User: The target is the bacillithiol system protein YtxJ from Sphingobacteriaceae.

Target sequence: MAWKTLSSKEQLQEAIATGEPVVVFKHSTRCSVSSMAKRNLAYDFAMLPNDTAIYYLDLIALRDISDYIAERWQVRHESPQLLVLQGDTCLYHASHQDIDLRNVLPFIS

Starting minibinder sequence: GEEEEEYERELRSFRAMFAFLKKFVRRAKEEGASRSRIEFLRRELERLPESYEGLDPYYKEEYDELYNYLMSQ

The two are predicted to dock like this:
Amino acid sequence: MAWKTLSSKEQLQEAIATGEPVVVFKHSTRCSVSSMAKRNLAYDFAMLPNDTAIYYLDLIALRDISDYIAERWQVRHESPQLLVLQGDTCLYHASHQDIDLRNVLPFIS
Amino acid sequence: GEEEEEYERELRSFRAMFAFLKKFVRRAKEEGASRSRIEFLRRELERLPESYEGLDPYYKEEYDELYNYLMSQ
């Protein structure tokens, strides 16, 4: 289980094309609540299946990918934000203090 | 101005961080938590001010309640 850096739209499109749920965490390295959310998520990684990855999106560097996600899945950009994407559907999203890895579990096996 | 906008962002950030901590301390009380989880939550709480102008009037009391719980574990 590990963070997987999301570096391009193409990488995300490839992950989505598998048909499996894709977990994305939007993070701003300049935001204290986003940093707390990231640390808390990392603490809870043991709850996930061993082969699960969470895609980390750096909003300072890659805002265009965040805008793409917001447009394609129709979920307003927020920071921090956690999403579960499958095909053309956003199965789950939460932002700020509502971010909790436990809520992702029903959408991934 | 810039100073007012920064103050408002900081205040929103503190509220969100505190809401995070209240949620996870409540879960620790209800479900139990390892010593390392308790220490993690305590360190996160210590990143917040014990009081801050503009926060909820009950903020300090709530902060102290969380802190006392985490220290008693």

Model: All structures and binding effects here are model predictions, so experiments might show something different.

User: I'm curious whether mutating the binder from F to Y at position 24 leaves the target bound more firmly.

Model: No, less firmly, by prediction. In the binder's first helix, F24 rests against target N40 and D100, and with tyrosine no reliable complex emerges. The added hydroxyl may fit poorly there. The starting design stays as the baseline.

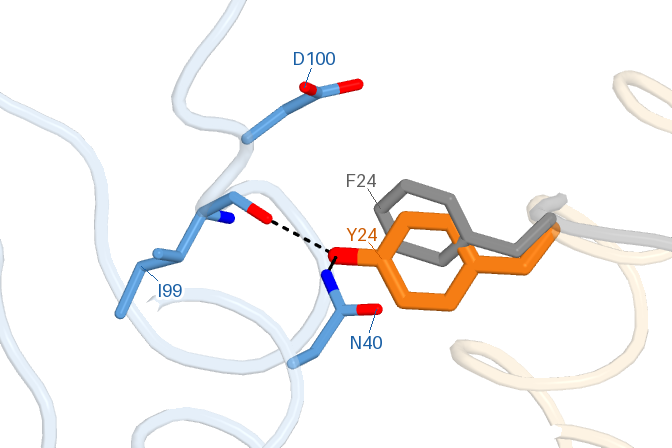
F to Y at position 24, with the old side chain in gray, the new one in orange, and target N40, I99 and D100 in blue. Dashes in these pictures mark polar contacts in a single prediction; the text goes by what most predictions agree on, which may be fewer bonds.

User: How should a candidate with M to F at position 17, L to M at 21 and K to R at 23 rank against the baseline?

Model: Far below it in predicted binding. Binder M17 lies against target S32, V33 and M36, while binder L21 also meets M36 and K23 forms a salt bridge with target D100. The candidate cannot be placed with confidence. A rigid ring at 17 might disrupt this packing, but the mutations aren't separated.

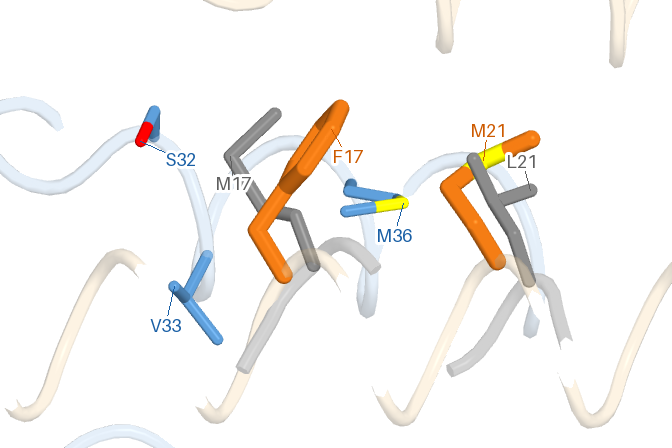
M to F at position 17 and L to M at 21, beside target S32, V33 and M36.

User: What's the likely effect of S to L at position 13, F to L at 20 and R to K at 27?

Model: Likely a large loss in binding. Binder S13 only grazes the target, but F20 sits against target M36, A37, H96 and Q97, and binder R27 pairs with target D100. No dependable binding mode remains. Losing the broad aromatic surface at 20 is one plausible cause.

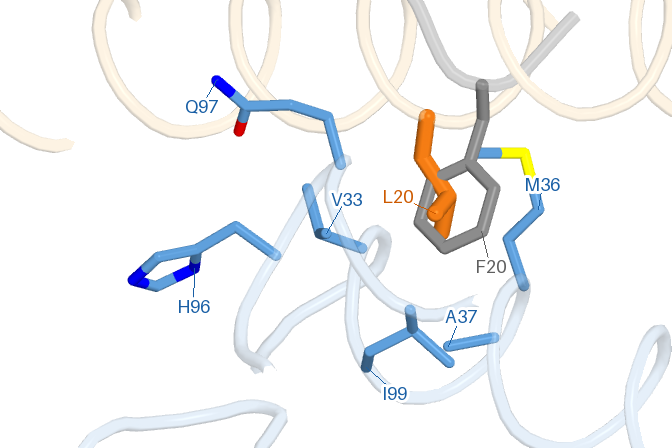
F to L at position 20, among target M36, A37, H96 and Q97.

User: Quick sanity check on F to S at position 24, S to A at 34 and E to M at 44: gain, loss, or wash?

Model: A large predicted loss, with no convincing placement on the target. Serine removes the ring at 24, and methionine cannot keep the salt bridge from E44, in the binder's second helix, to target R39. Either could matter more than the change at binder S34, a loop residue that just brushes target Y43.

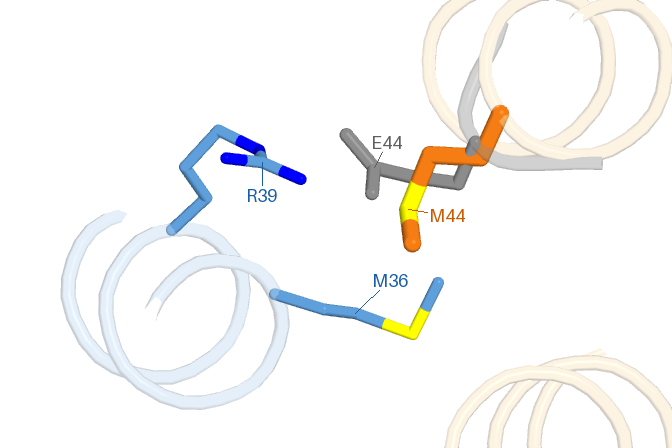
E to M at position 44, overlaid on the earlier design's pose near target M36 and R39.

User: By your best estimate, does F to R at position 24 with R to K at 37 strengthen, weaken or preserve binding?

Model: It strengthens it greatly, by this prediction, and the candidate becomes the baseline. Binder R24 still lies against target D100 but also hydrogen bonds to the backbone of target Q97 and I99, which a phenyl ring cannot do. Binder K37 keeps the contacts with target Y43 and trades a hydrogen bond to target N40 for a salt bridge with D44.

Meanwhile, binder K23 switches from target D100 to D98, and binder E44 gains a hydrogen bond to target N40. Both new side chains seem to suit these polar, acidic surroundings, though neither can take sole credit.

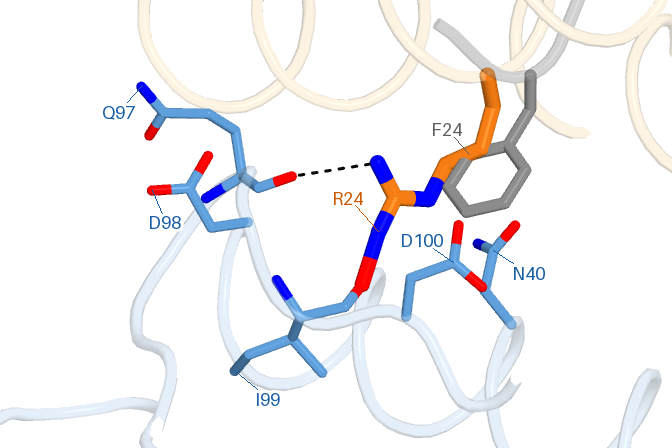
F to R at position 24, with target N40, Q97, D98, I99 and D100.

User: Does M to L at position 17 leave the target held more firmly than this baseline does?

Model: No, far less firmly, as modelled. Binder M17 fits against target S32, V33 and M36, whereas leucine yields no trustworthy complex. Both are hydrophobic, which suggests that shape matters: branched leucine may fit poorly where flexible methionine adapts.

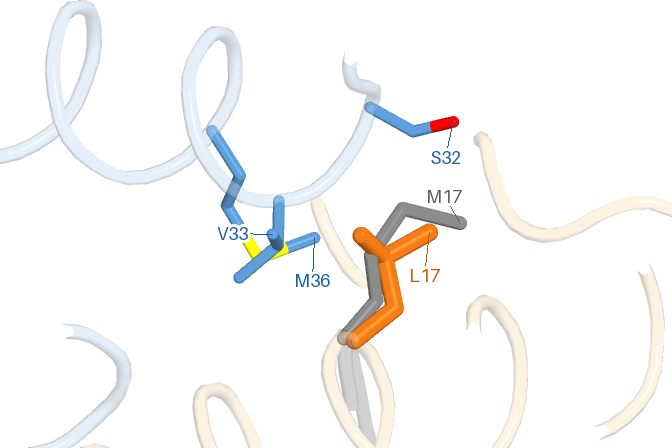
M to L at position 17, next to target S32, V33 and M36.

User: Where does S to E at position 13, E to R at 30 and Y to W at 69 rank against the baseline?

Model: Far below it in the predictions. Binder E13 hydrogen bonds to target S32, which serine only skims, while positions 30 and 69 make no lasting target contact before or after. These contacts don't explain the loss.

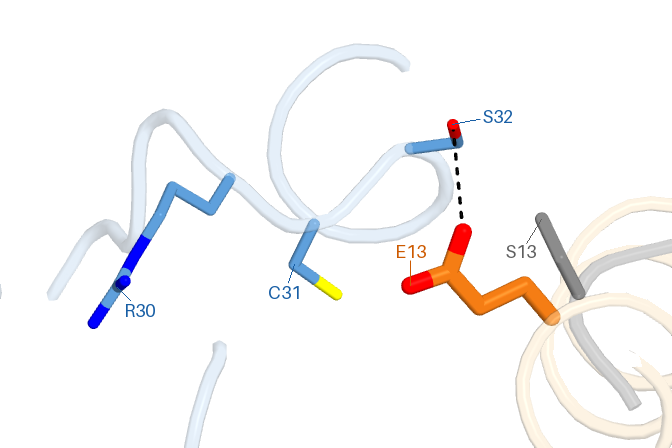
S to E at position 13, near target R30, C31 and S32.

User: What effect would you expect from F to M at position 40?

Model: Likely a large drop in binding. F40, in the binder's second helix, lies across target R39, N40 and Y43, and with methionine the model finds no settled arrangement. The flat ring probably supplies a packing surface that a flexible chain cannot match.

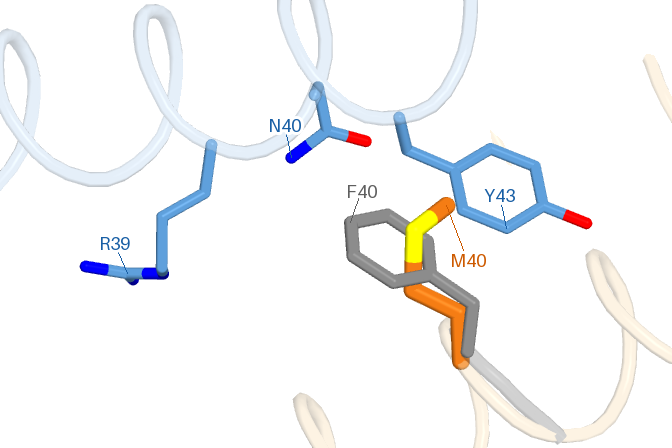
F to M at position 40, overlaid on the earlier design's pose beside target R39, N40 and Y43.

User: M to A at position 17 with K to R at 37: gain, loss, or wash?

Model: A predicted loss. Binder A17 still touches target V33 and M36 but no longer reaches S32. Binder R37 hydrogen bonds to target N40 and lacks the salt bridge to target D44. Either missing contact could contribute, and new hydrogen bonds from binder S13 to the target backbone apparently don't compensate.

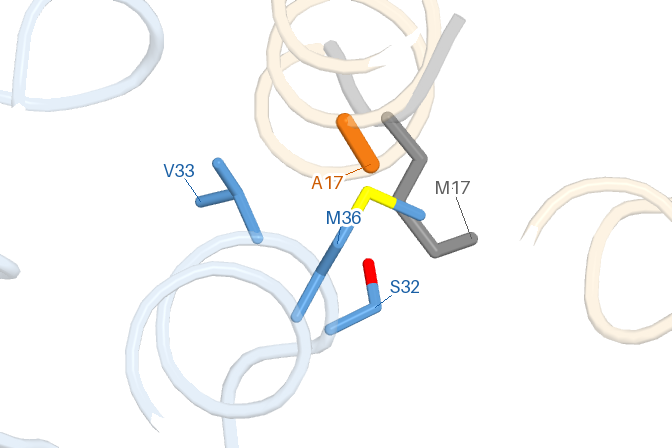
M to A at position 17, with target S32, V33 and M36.

User: Would you estimate that M to L at position 17, S to G at 36 and L to M at 45 strengthen, weaken or preserve binding?

Model: They weaken it greatly, by this prediction. Here binder L17 reaches the same target residues as methionine, though neighboring A16 loses contact with target V33. Binder G36 still hydrogen bonds to target Y43, using its backbone, and position 45 has no steady contact either way. The contacts explain little, but leucine at 17 is a suspect because it also fares badly alone.

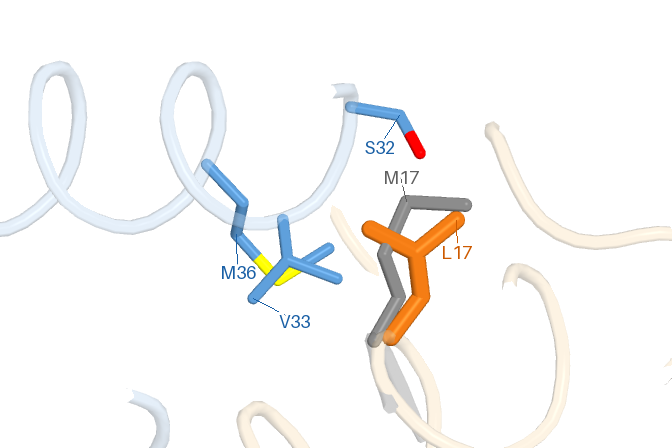
M to L at position 17, facing target S32, V33 and M36.

User: I'd appreciate your insight on A to G at position 16. Is the target bound more firmly?

Model: Yes, more firmly, by prediction, and this becomes the baseline. Binder A16 rests on target V33, which glycine scarcely reaches. Farther along the helix, however, K23 gains packing against target Q97, and R27 gains packing against target D100 and a hydrogen bond to N103. Binder E44 loses its hydrogen bond to target N40. Removing a methyl group may let the first helix settle more favorably, despite glycine's usual cost to helix stability.

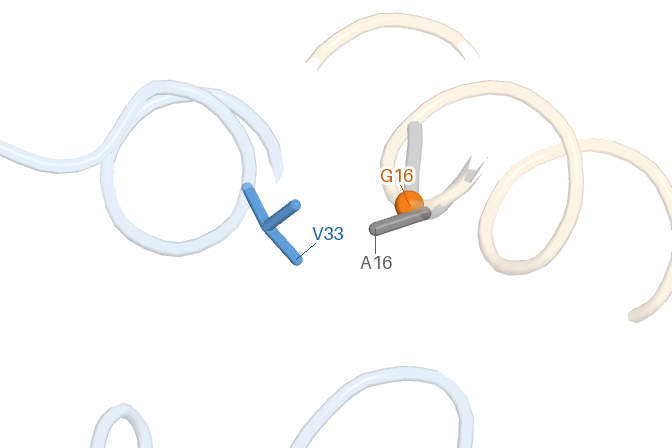
A to G at position 16, beside target V33.

User: How should R to N at position 27 with E to T at 44 be ranked?

Model: Far below the baseline in computed binding. Binder R27 pairs with target D100 and hydrogen bonds to N103, while binder E44 pairs with target R39. The shorter, neutral replacements give no reliable complex, plausibly because each helix loses a salt bridge.

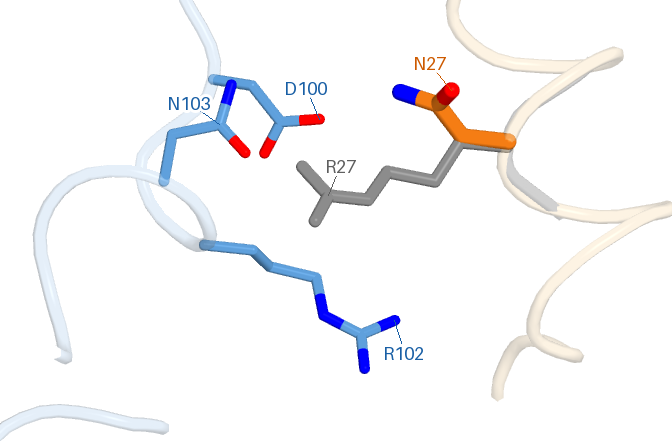
R to N at position 27, overlaid on the earlier design's pose with target D100, R102 and N103.

User: What's the likely result of K to R at position 23, R to E at 24 and F to M at 40?

Model: Likely a large loss in binding. In the baseline, binder R24 bonds to the backbone of target Q97 and I99 and forms a salt bridge with D100. Binder R23 takes over those contacts, giving up lysine's pairing with target D98, but E24 puts a negative charge near target D44 and D100. Binder M40 also loses the packing against target R39. Repulsion and poorer packing may both contribute.

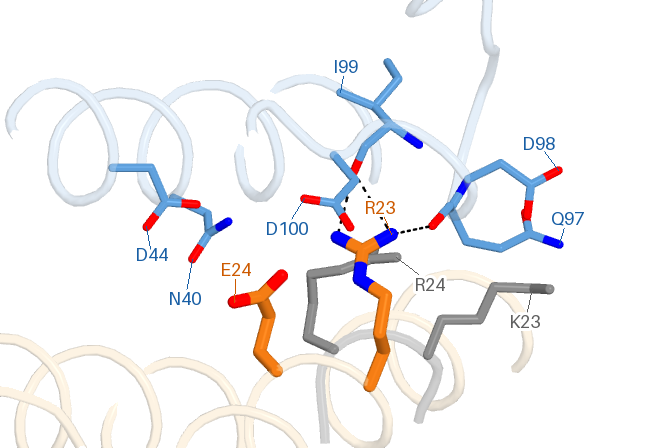
R to E at position 24 and K to R at 23, with target D44, Q97, D98, I99 and D100.

User: A quick check on F to R at position 20 with R to G at 24: gain, loss, or wash?

Model: A large modelled loss, leaving the binder's placement uncertain. Binder F20 nestles against target M36, A37, N40 and Q97, a partly nonpolar patch that may tolerate a charge poorly. Glycine at 24 also has no side chain to reach the target loop around Q97.

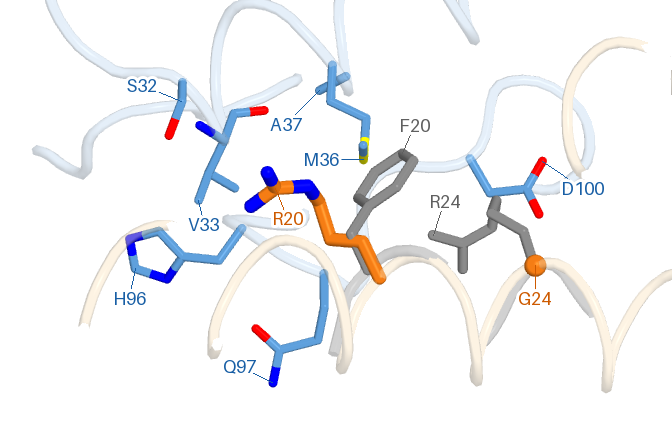
F to R at position 20 and R to G at 24, overlaid on the earlier design's pose near target M36, A37, Q97 and D100.

User: What's your estimate for S to G at position 36, E to P at 53 and Y to W at 69: is binding strengthened, weakened or preserved?

Model: Strengthened, by this prediction, so all three mutations enter the baseline. Binder G36 loses serine's side-chain hydrogen bond to target Y43 and keeps the backbone one. Neither binder position 53, in a loop, nor 69, in the third helix, steadily touches the target, so the contacts leave the gain unexplained. G36 and W69 also appear in losing candidates, a reminder that a group's outcome says little about each member.

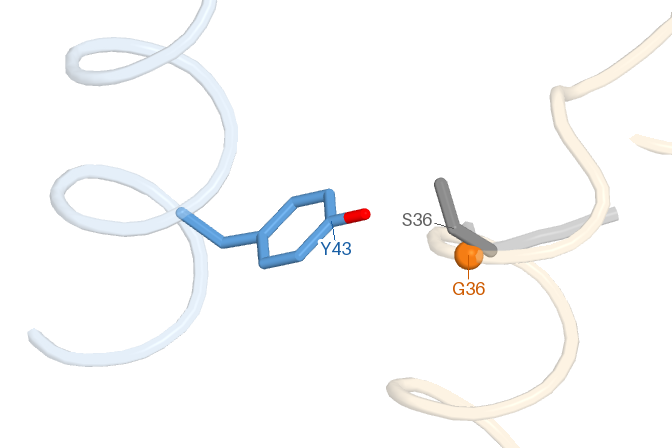
S to G at position 36, beside target Y43.

User: Do S to D at position 13, L to M at 21 and E to R at 44 leave the target bound more firmly?

Model: No, far less firmly in the model, and the binder sits differently. Its position 13 trades a hydrogen bond to target S32 for a salt bridge with target R72, and position 21 leaves target M36. Binder R44 meets target Q86, T89 and L91 instead of R39. Reversing the charge opposite R39 may help drive the move, although that mutation isn't isolated.

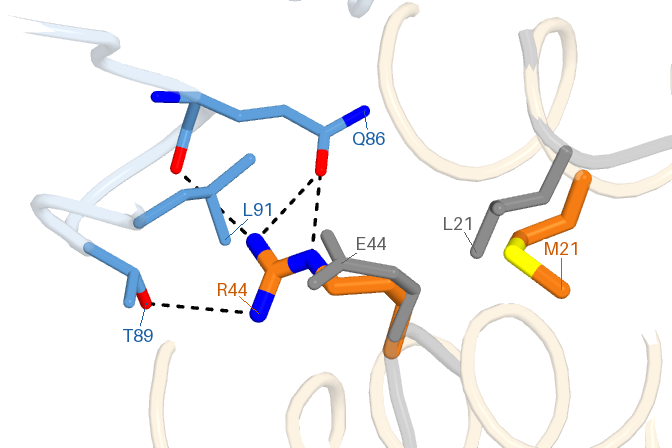
E to R at position 44 and L to M at 21, with the old binder overlaid on the new pose near target Q86, T89 and L91.

User: Which design comes out best overall?

Model: The one carrying A to G at position 16, F to R at 24, S to G at 36, R to K at 37, E to P at 53 and Y to W at 69. Its interface is modelled with confidence, and its predicted binding is far better than the starting design's.

Final sequence: GEEEEEYERELRSFRGMFAFLKKRVRRAKEEGASRGKIEFLRRELERLPESYPGLDPYYKEEYDELYNWLMSQ

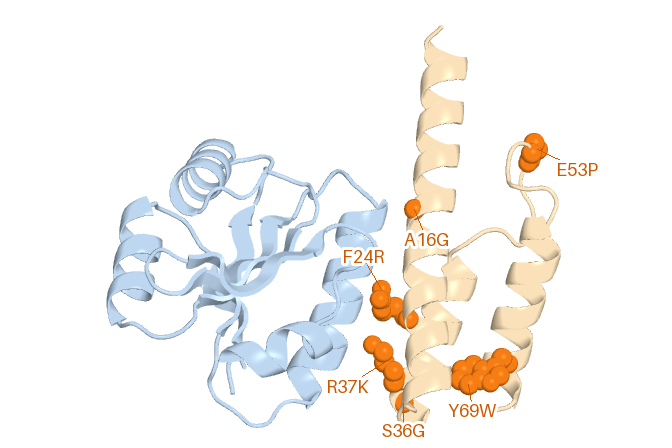
The whole final complex, with the target in pale blue, the binder in pale orange and side chains that differ from the start as orange spheres.

User: What does this target want from a binder?

Model: The predictions favor hydrophobic packing flanked by complementary charges. On the binder's first helix, that means flexible M17, aromatic F20 and nonpolar L21 around target M36, with glycine preferred over alanine at 16. Positively charged K23, R24 and R27 engage the target loop from Q97 to D100, and binder E31 pairs with target R102.

On the second helix, they favor aromatic F40 against target R39, N40 and Y43, with binder K37 opposite target D44 and binder E44 opposite target R39.

Single mutations argue against leucine at 17, tyrosine at 24 and methionine at 40. With less certainty, combined mutations argue against losing the ring at 20, placing an acid at 24, or removing the charges at 27 and 44.